This page concerns the protein GrpE from an Actinomycetes bacterium and a 65-residue minibinder against it.

Target sequence: MSQPPAEGEGSTADEVAEILEQELTSLEGDLAGDTGLAGDVDLLMRDLQERTADLQRLHAEYQNYRKRVERDREAVRDAAVATALVELLPVLDDIGRAREHDELDGAFKVVGEALEAAATRLGLEGFGAPGEPFDPTVHEAIAQESSPDVETTTCITVFQQGYRYKDRIVRPARVVVAEPETSAE

Starting binder sequence: MSKLSREEIYQRLERTRAILKKIIEFWEEDDDGDDDDDDEAEILEELLQALEELTEFAYRRYYYN

Here is the predicted structure of the unmutated complex.
Amino acid sequence: MSQPPAEGEGSTADEVAEILEQELTSLEGDLAGDTGLAGDVDLLMRDLQERTADLQRLHAEYQNYRKRVERDREAVRDAAVATALVELLPVLDDIGRAREHDELDGAFKVVGEALEAAATRLGLEGFGAPGEPFDPTVHEAIAQESSPDVETTTCITVFQQGYRYKDRIVRPARVVVAEPETSAE
Amino acid sequence: MSKLSREEIYQRLERTRAILKKIIEFWEEDDDGDDDDDDEAEILEELLQALEELTEFAYRRYYYN
């Protein structure tokens, strides 16, 4: 029951490691003249396999822990950024109001638009425009009207723009809706 | 929505600056140097710069004029 010598001399380190394993196996064979010693080697080999499996399991658990920690860190960061953006919403409203009244000009316009641009690049998105279908998860209807011009409840006037950050609704849009007319008016 | 008072505008800008500075400091202490984190940190610093400029502009408009 012989095996051919190892082939493929790749590096000195690999050759040395293979020789050492062969020498250890031979030494164990030389000592195996005692039946109790052969049993001890078997127990050590099983223990090594179990410790290896334990290390593999621990490594997998560590990798899962790392993924969870990174996900939790991102969620905390996103919540903190959202909190900062919530503080800015009234300021963004004032900039929009100034724009509607043609009062957004000069240096104020430059800085206000820079603020809006930076918020948008960060992930803040405004929503709530006339013609949007009403969605109670993101819109807050403050009044309603009947209209023959719509087939479903539709936003017709935007009282206050809504905002979202990375799929989180930071503020709902406050809107007036039109509902389809019925004969039972 | 009612207009914000001068004090409310200033207080909101200062709170936002404080929050943003803490977020940026947290990312610097985290030390991993992820490229995505670097891009978001740069955007946060741009927002902070715009806030500082708006605060100065509002101060000059309300206190000097």

The structures and binding effects described here were all computed; nothing was measured in a laboratory.

The first round made two swaps in the binder, L13I in helix 1 and A50V in helix 2. Set against the starting sequence, the L13I, A50V variant was predicted to be a stronger binder of the target. The start had no reliable modelled placement, so its contacts can't be compared. In the new model, V50 rested against the target's A114 and L115, while I13 only grazed V91. The larger nonpolar side chain at 50 may have helped, but the swaps were not separated. Both went into the parent sequence.

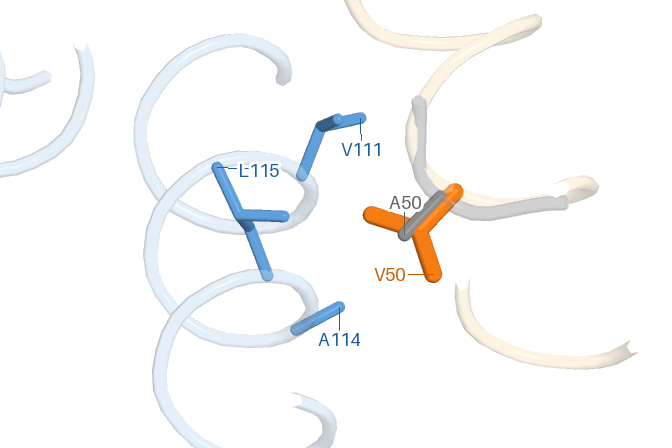
Close-up of A50V, old side chain in gray and new one in orange, with the target's V111, A114 and L115 in blue. Throughout, dashed lines are the polar contacts of just the one model drawn; the text counts only contacts that most of the models share.

The next round combined T16A and I23V, both in helix 1. When they were introduced into the parent sequence, predicted binding to the target improved by a large margin. Residue 16 touched the target's A84 and L88 before and after, and alanine perhaps suited those nonpolar neighbors better than polar threonine. V23 held A80 and V81 more loosely than I23 had. Elsewhere, the binder's R12 gained a hydrogen bond to the backbone of the target's E87, while L47 and L51 lost contacts. Which swap mattered more is unknown; both were kept.

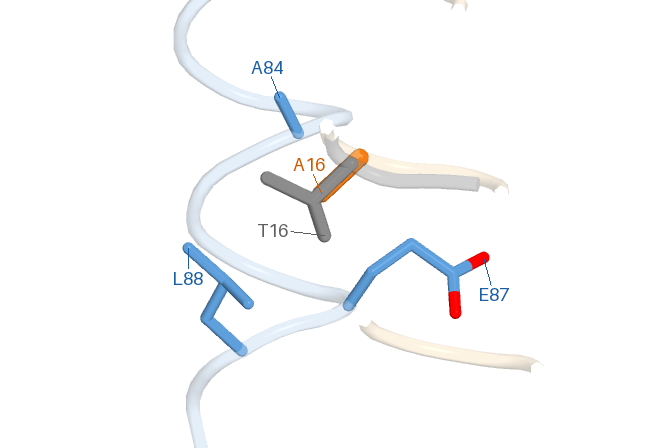
Close-up of T16A with the target's A84, E87 and L88.

Round three changed R15P, V23Y and F26W in helix 1, and D37P in the loop between the helices. With these made, binding to the target was likely to be much poorer, according to the prediction, and the parent sequence stayed as it was. R15 had paired with the target's E87, and D37 with its R77. V23 and F26 had made only light contact, with A80 and V81 and with R73. The variant had no dependable pose. Uncharged proline could not replace either salt bridge, which may account for part of the loss.

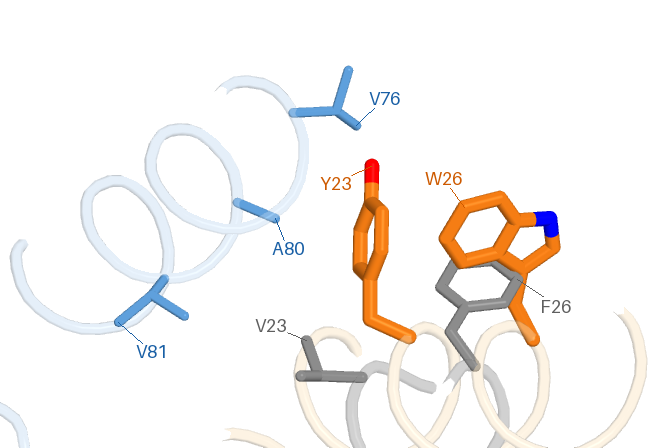
Close-up of V23Y and F26W with the target's V76, A80 and V81.

Round four paired D36E in the loop with E40I at the start of helix 2. D36E and E40I in the binder: predicted to weaken binding to the target greatly, so neither was kept. Residue 36 had no lasting target contact in either form. E40 had formed a salt bridge with the target's K166; I40 gave that up for a slight touch on L122. Losing the charge pair is a plausible cause, though the whole pose also shifted. R12 now paired with the target's D94, so not every change was a loss.

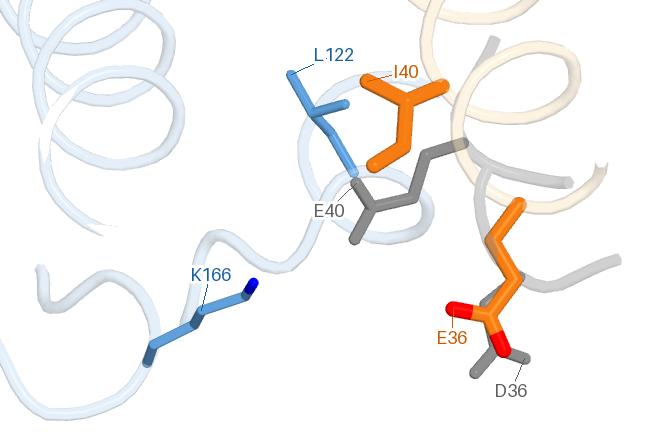
Close-up of D36E and E40I with the target's L122 and K166.

Round five made L20Q in helix 1 and F57R in helix 2. The L20Q, F57R variant, set against the parent sequence, was predicted to be a far weaker binder of the target, and it was dropped. L20 had sat against the target's A84, and F57 against F108. Both swaps put a polar or charged side chain where a nonpolar one had met a nonpolar neighbor, a likely reason for the loss. No trustworthy pose remained to show where the new side chains went.

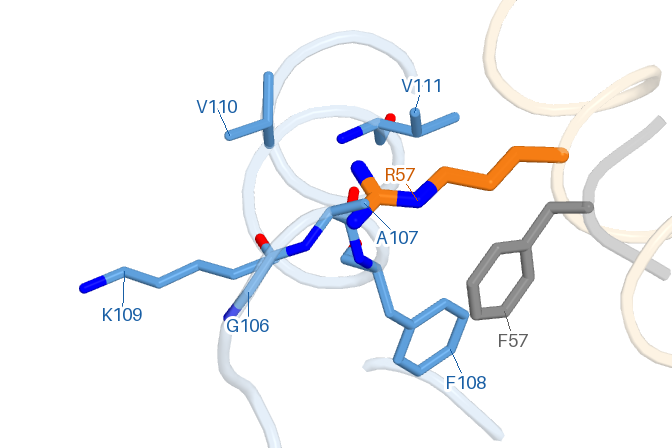
F57R laid onto the earlier design's pose, with target residues G106 to V111.

Round six brought four swaps: I9T in helix 1, D37R in the loop, and V50L and F57I in helix 2. When they were introduced into the parent sequence, predicted binding to the target improved, and all four were carried forward. T9 gained a hydrogen bond to the target's D94. R37 exchanged the old pairing with R77 for salt bridges with E74 and D78, despite lying near the like-charged K166. L50 added V111 to its contacts with A114 and L115, and I57 reached A107 and V111 as well as F108. The wider nonpolar contact in helix 2 probably helped, but no swap was tested alone. The pose also shifted, with R12 now paired to D94.

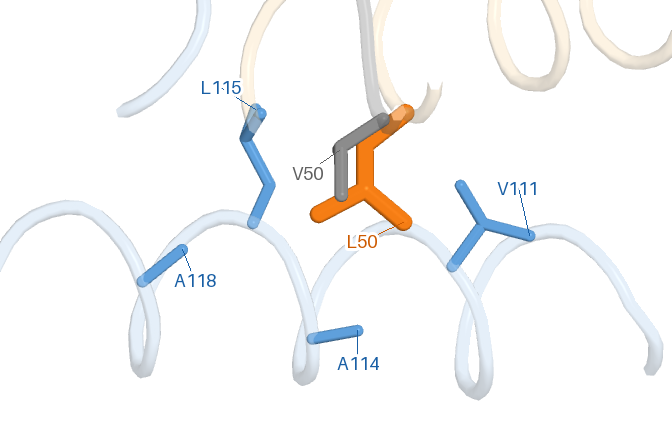
Close-up of V50L with the target's V111, A114, L115 and A118.

Round seven made E40D, E46P, L50I and E53D, all in helix 2. With these in place, binding to the target was likely to be much poorer, by the prediction, and the parent sequence was left alone. D40 turned from the target's K166 to R77. P46 lost E46's salt bridge with R121 and its contact with A118. I50 no longer reached V111, and D53 met that residue only lightly. The lost charge pair at 46 may have contributed, but the four effects can't be told apart.

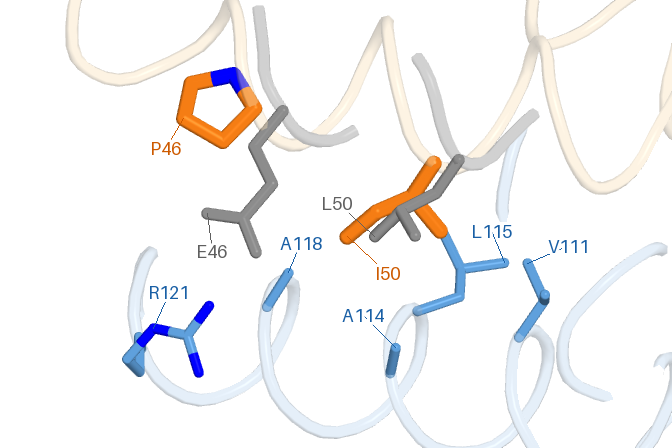
Close-up of E46P and L50I with the target's V111, A114, L115, A118 and R121.

Round eight changed R12H and D30E in helix 1, and E40N and L50E in helix 2. R12H, D30E, E40N and L50E in the binder: predicted to weaken binding to the target greatly, and none was kept. R12 had paired with the target's D94, D30 with R73 and R77, and E40 with K166. L50 had lain against V111, A114 and L115. The variant gave no confident placement. Setting a charged glutamate among those nonpolar residues is a likely problem, though not an isolated one.

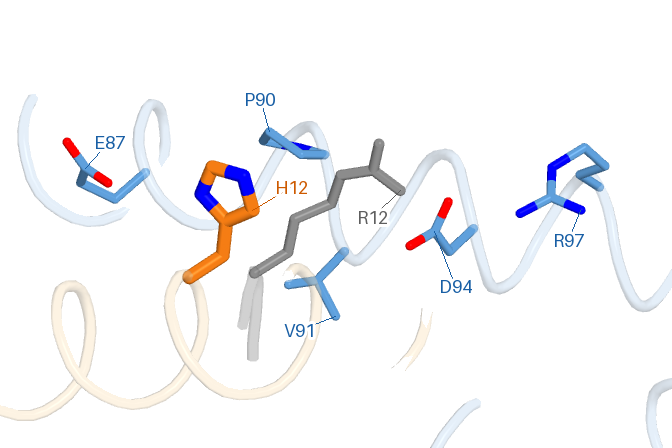
Close-up of R12H with the target's E87, P90, V91, D94 and R97.

Round nine made D36E in the loop and D39R at the start of helix 2. The D36E, D39R variant, set against the parent sequence, was predicted to be a weaker binder of the target, and it was not carried forward. Neither position held a lasting target contact before or after. The one listed change was that the binder's D34 moved away from the like-charged E70, which should not hurt. The contacts don't explain this result.

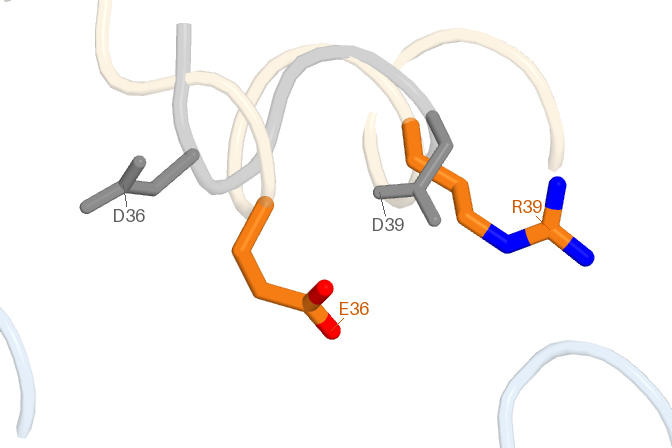
Close-up of D36E and D39R, with no target residue close enough to be drawn.

Round ten made L47G, L51A, I57P and A58S, all in helix 2. When they were introduced into the parent sequence, predicted binding to the target was greatly weakened, and the parent sequence stood. L47 had met the target's L115, A118 and A119; L51 had met L88 and L115; I57 had met A107, F108 and V111. A58 had no steady contact. With no reliable pose for the variant, the likeliest explanation is the loss of nonpolar bulk at 47 and 51.

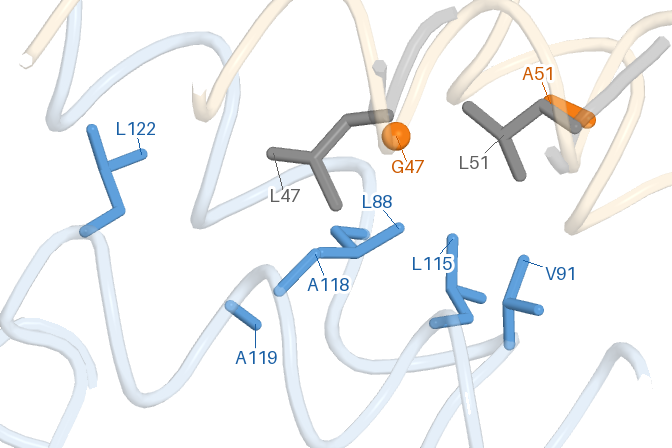
L47G and L51A laid onto the earlier design's pose, with the target's L88, V91, L115, A118, A119 and L122.

Round eleven paired I19E in helix 1 with E40G in helix 2. With both made, binding to the target was likely to be poorer, by the prediction, so neither was adopted. E19 still lay against the target's E87 and also met A84, but it placed one negative charge beside another, a probable penalty. G40 lost the salt bridge with K166 and most of the contact with L122. A few nonpolar contacts appeared elsewhere, while T9 lost its hydrogen bond to D94.

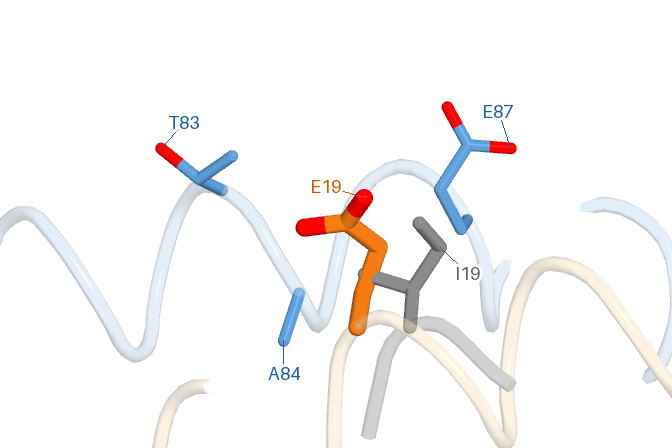
Close-up of I19E with the target's T83, A84 and E87.

Round twelve made D31H in the loop, and E40I, L47I and L51Q in helix 2. D31H, E40I, L47I and L51Q in the binder: predicted to weaken binding to the target greatly, and the parent sequence was unchanged. D31 had only brushed the target's R77, whereas E40 had paired with K166 and touched L122. L47 and L51 had both lain against L115, among other nonpolar residues. No clear pose survived. Polar glutamine at 51 probably suited that surface poorly, but its share of the loss is unknown.

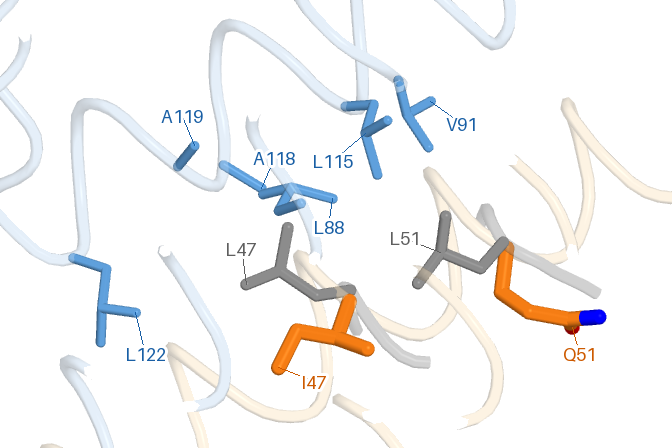
L47I and L51Q laid onto the earlier design's pose, with the target's L88, V91, L115, A118, A119 and L122.

Round thirteen made A16M in helix 1 and L51W in helix 2. The A16M, L51W variant, set against the parent sequence, was predicted to be a far weaker binder of the target, and it was set aside. Both new side chains actually touched more: M16 added A84 to E87, and W51 added E87 and V91 to L88 and L115. Yet T9 lost its hydrogen bond to D94, and I13 its contact with V91. The extra bulk may have disturbed the fit nearby.

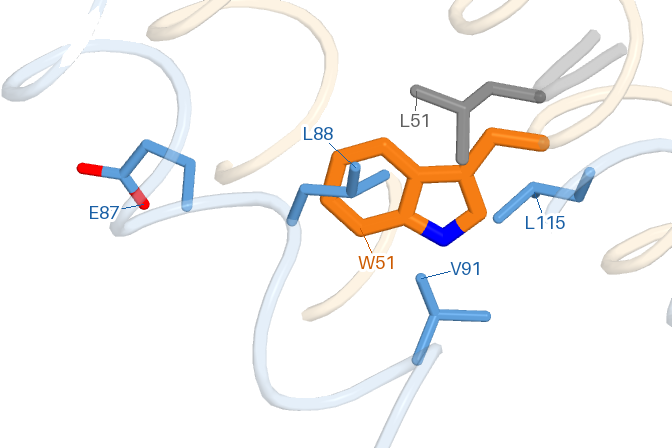
Close-up of L51W with the target's E87, L88, V91 and L115.

Round fourteen made M1I at the binder's start, R12Y and F26V in helix 1, and D32E in the loop. When they were introduced into the parent sequence, predicted binding to the target was greatly weakened, and none was retained. Y12 kept contact with the target's P90 but lost the salt bridge with D94, a likely cost of removing the charge. V26 lost V76 and A80, E32 lost the pairing with R73, and I1 lost a slight touch on E103.

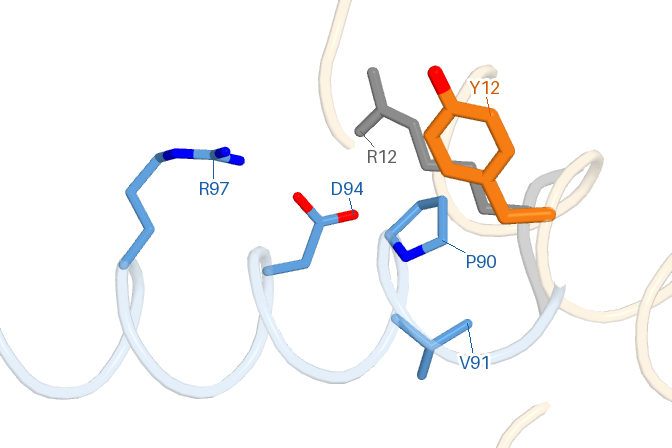
Close-up of R12Y with the target's P90, V91, D94 and R97.

Round fifteen made E40K and L51W, both in helix 2. With these made, binding to the target was likely to be much poorer, according to the prediction, and the parent sequence remained in place. E40 had paired with the target's K166, so lysine there would replace attraction with repulsion, a probable contributor. L51 had rested on L88 and L115. The variant had no settled pose, so the effect of the larger tryptophan can't be read from contacts.

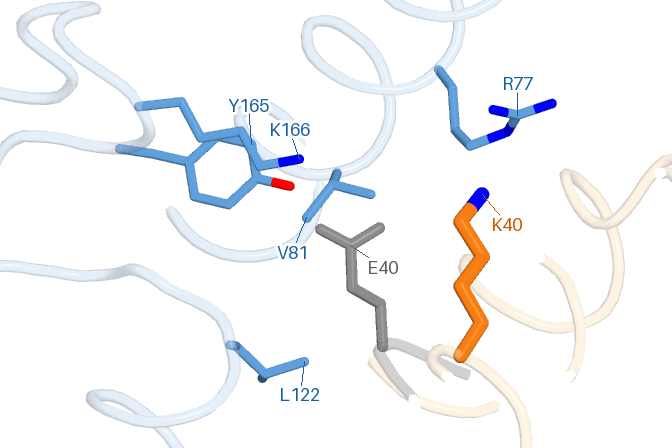
Close-up of E40K with the target's R77, V81, L122, Y165 and K166.

Round sixteen made V23L and F26Y in helix 1, and E40Q and E46D in helix 2. V23L, F26Y, E40Q and E46D in the binder: predicted to weaken binding to the target greatly, so the parent sequence was kept. Q40 still touched the target's L122 and gained a hydrogen bond to Y165, but lost the salt bridge with K166, perhaps a poor trade. Y26 lost V76 and A80. L23 met V81 instead of A80 and A84. D46 kept its pairing with R121 but lost A118.

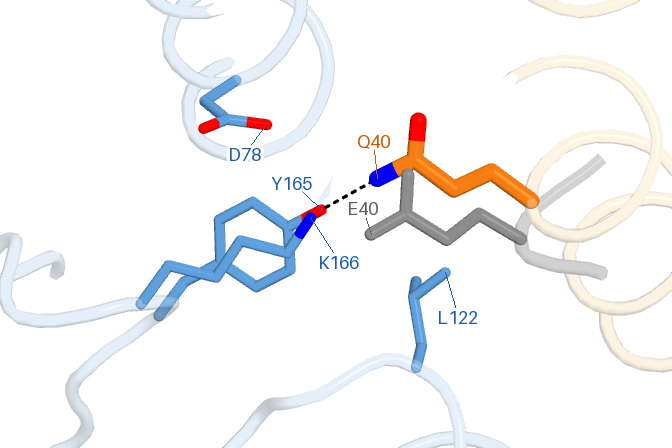
Close-up of E40Q with the target's D78, L122, Y165 and K166.

The best design overall was the parent sequence from round six, predicted to bind far better than the start. It carries I9T, L13I, T16A, I23V, D37R, A50L and F57I.

Final binder sequence: MSKLSREETYQRIERARAILKKVIEFWEEDDDGDDDRDDEAEILEELLQLLEELTEIAYRRYYYN

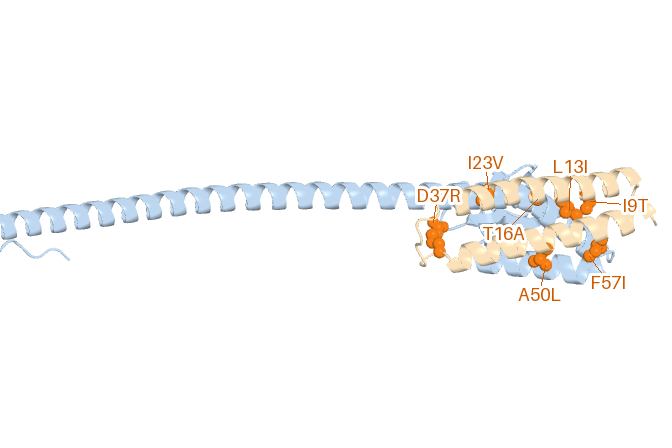
The whole final complex, target in pale blue and binder in pale orange, with the side chains that differ from the start as orange spheres.

The predictions favor a binder that lays a nonpolar strip along helix 2 and rings it with matched charges. L47, L50, L51, L54 and I57 cover the target's L88, A107, F108, V111, A114, L115, A118 and A119. At 50, leucine was in the best design, while isoleucine and glutamate came in losing rounds. At 51, alanine, glutamine and tryptophan all did, so both nonpolar character and size seem to matter. In helix 1, V23 and F26 add nonpolar contact with V76, A80 and A84, and small A16 fits beside E87.

Around that strip, the target's acidic E87 and D94 call for basic R15 and R12, and its E74 and D78 for R37. Its basic R73, R77, R121 and K166 call for acidic D30, D32, E46 and E40. Every replacement tried at 40 came in a losing round, including aspartate and glutamine, so glutamate looks like the safe choice. The predictions advise against like charges facing each other, polar side chains in the nonpolar strip, and proline at 15, 37, 46 or 57. These lessons remain tentative, because every round changed several residues at once.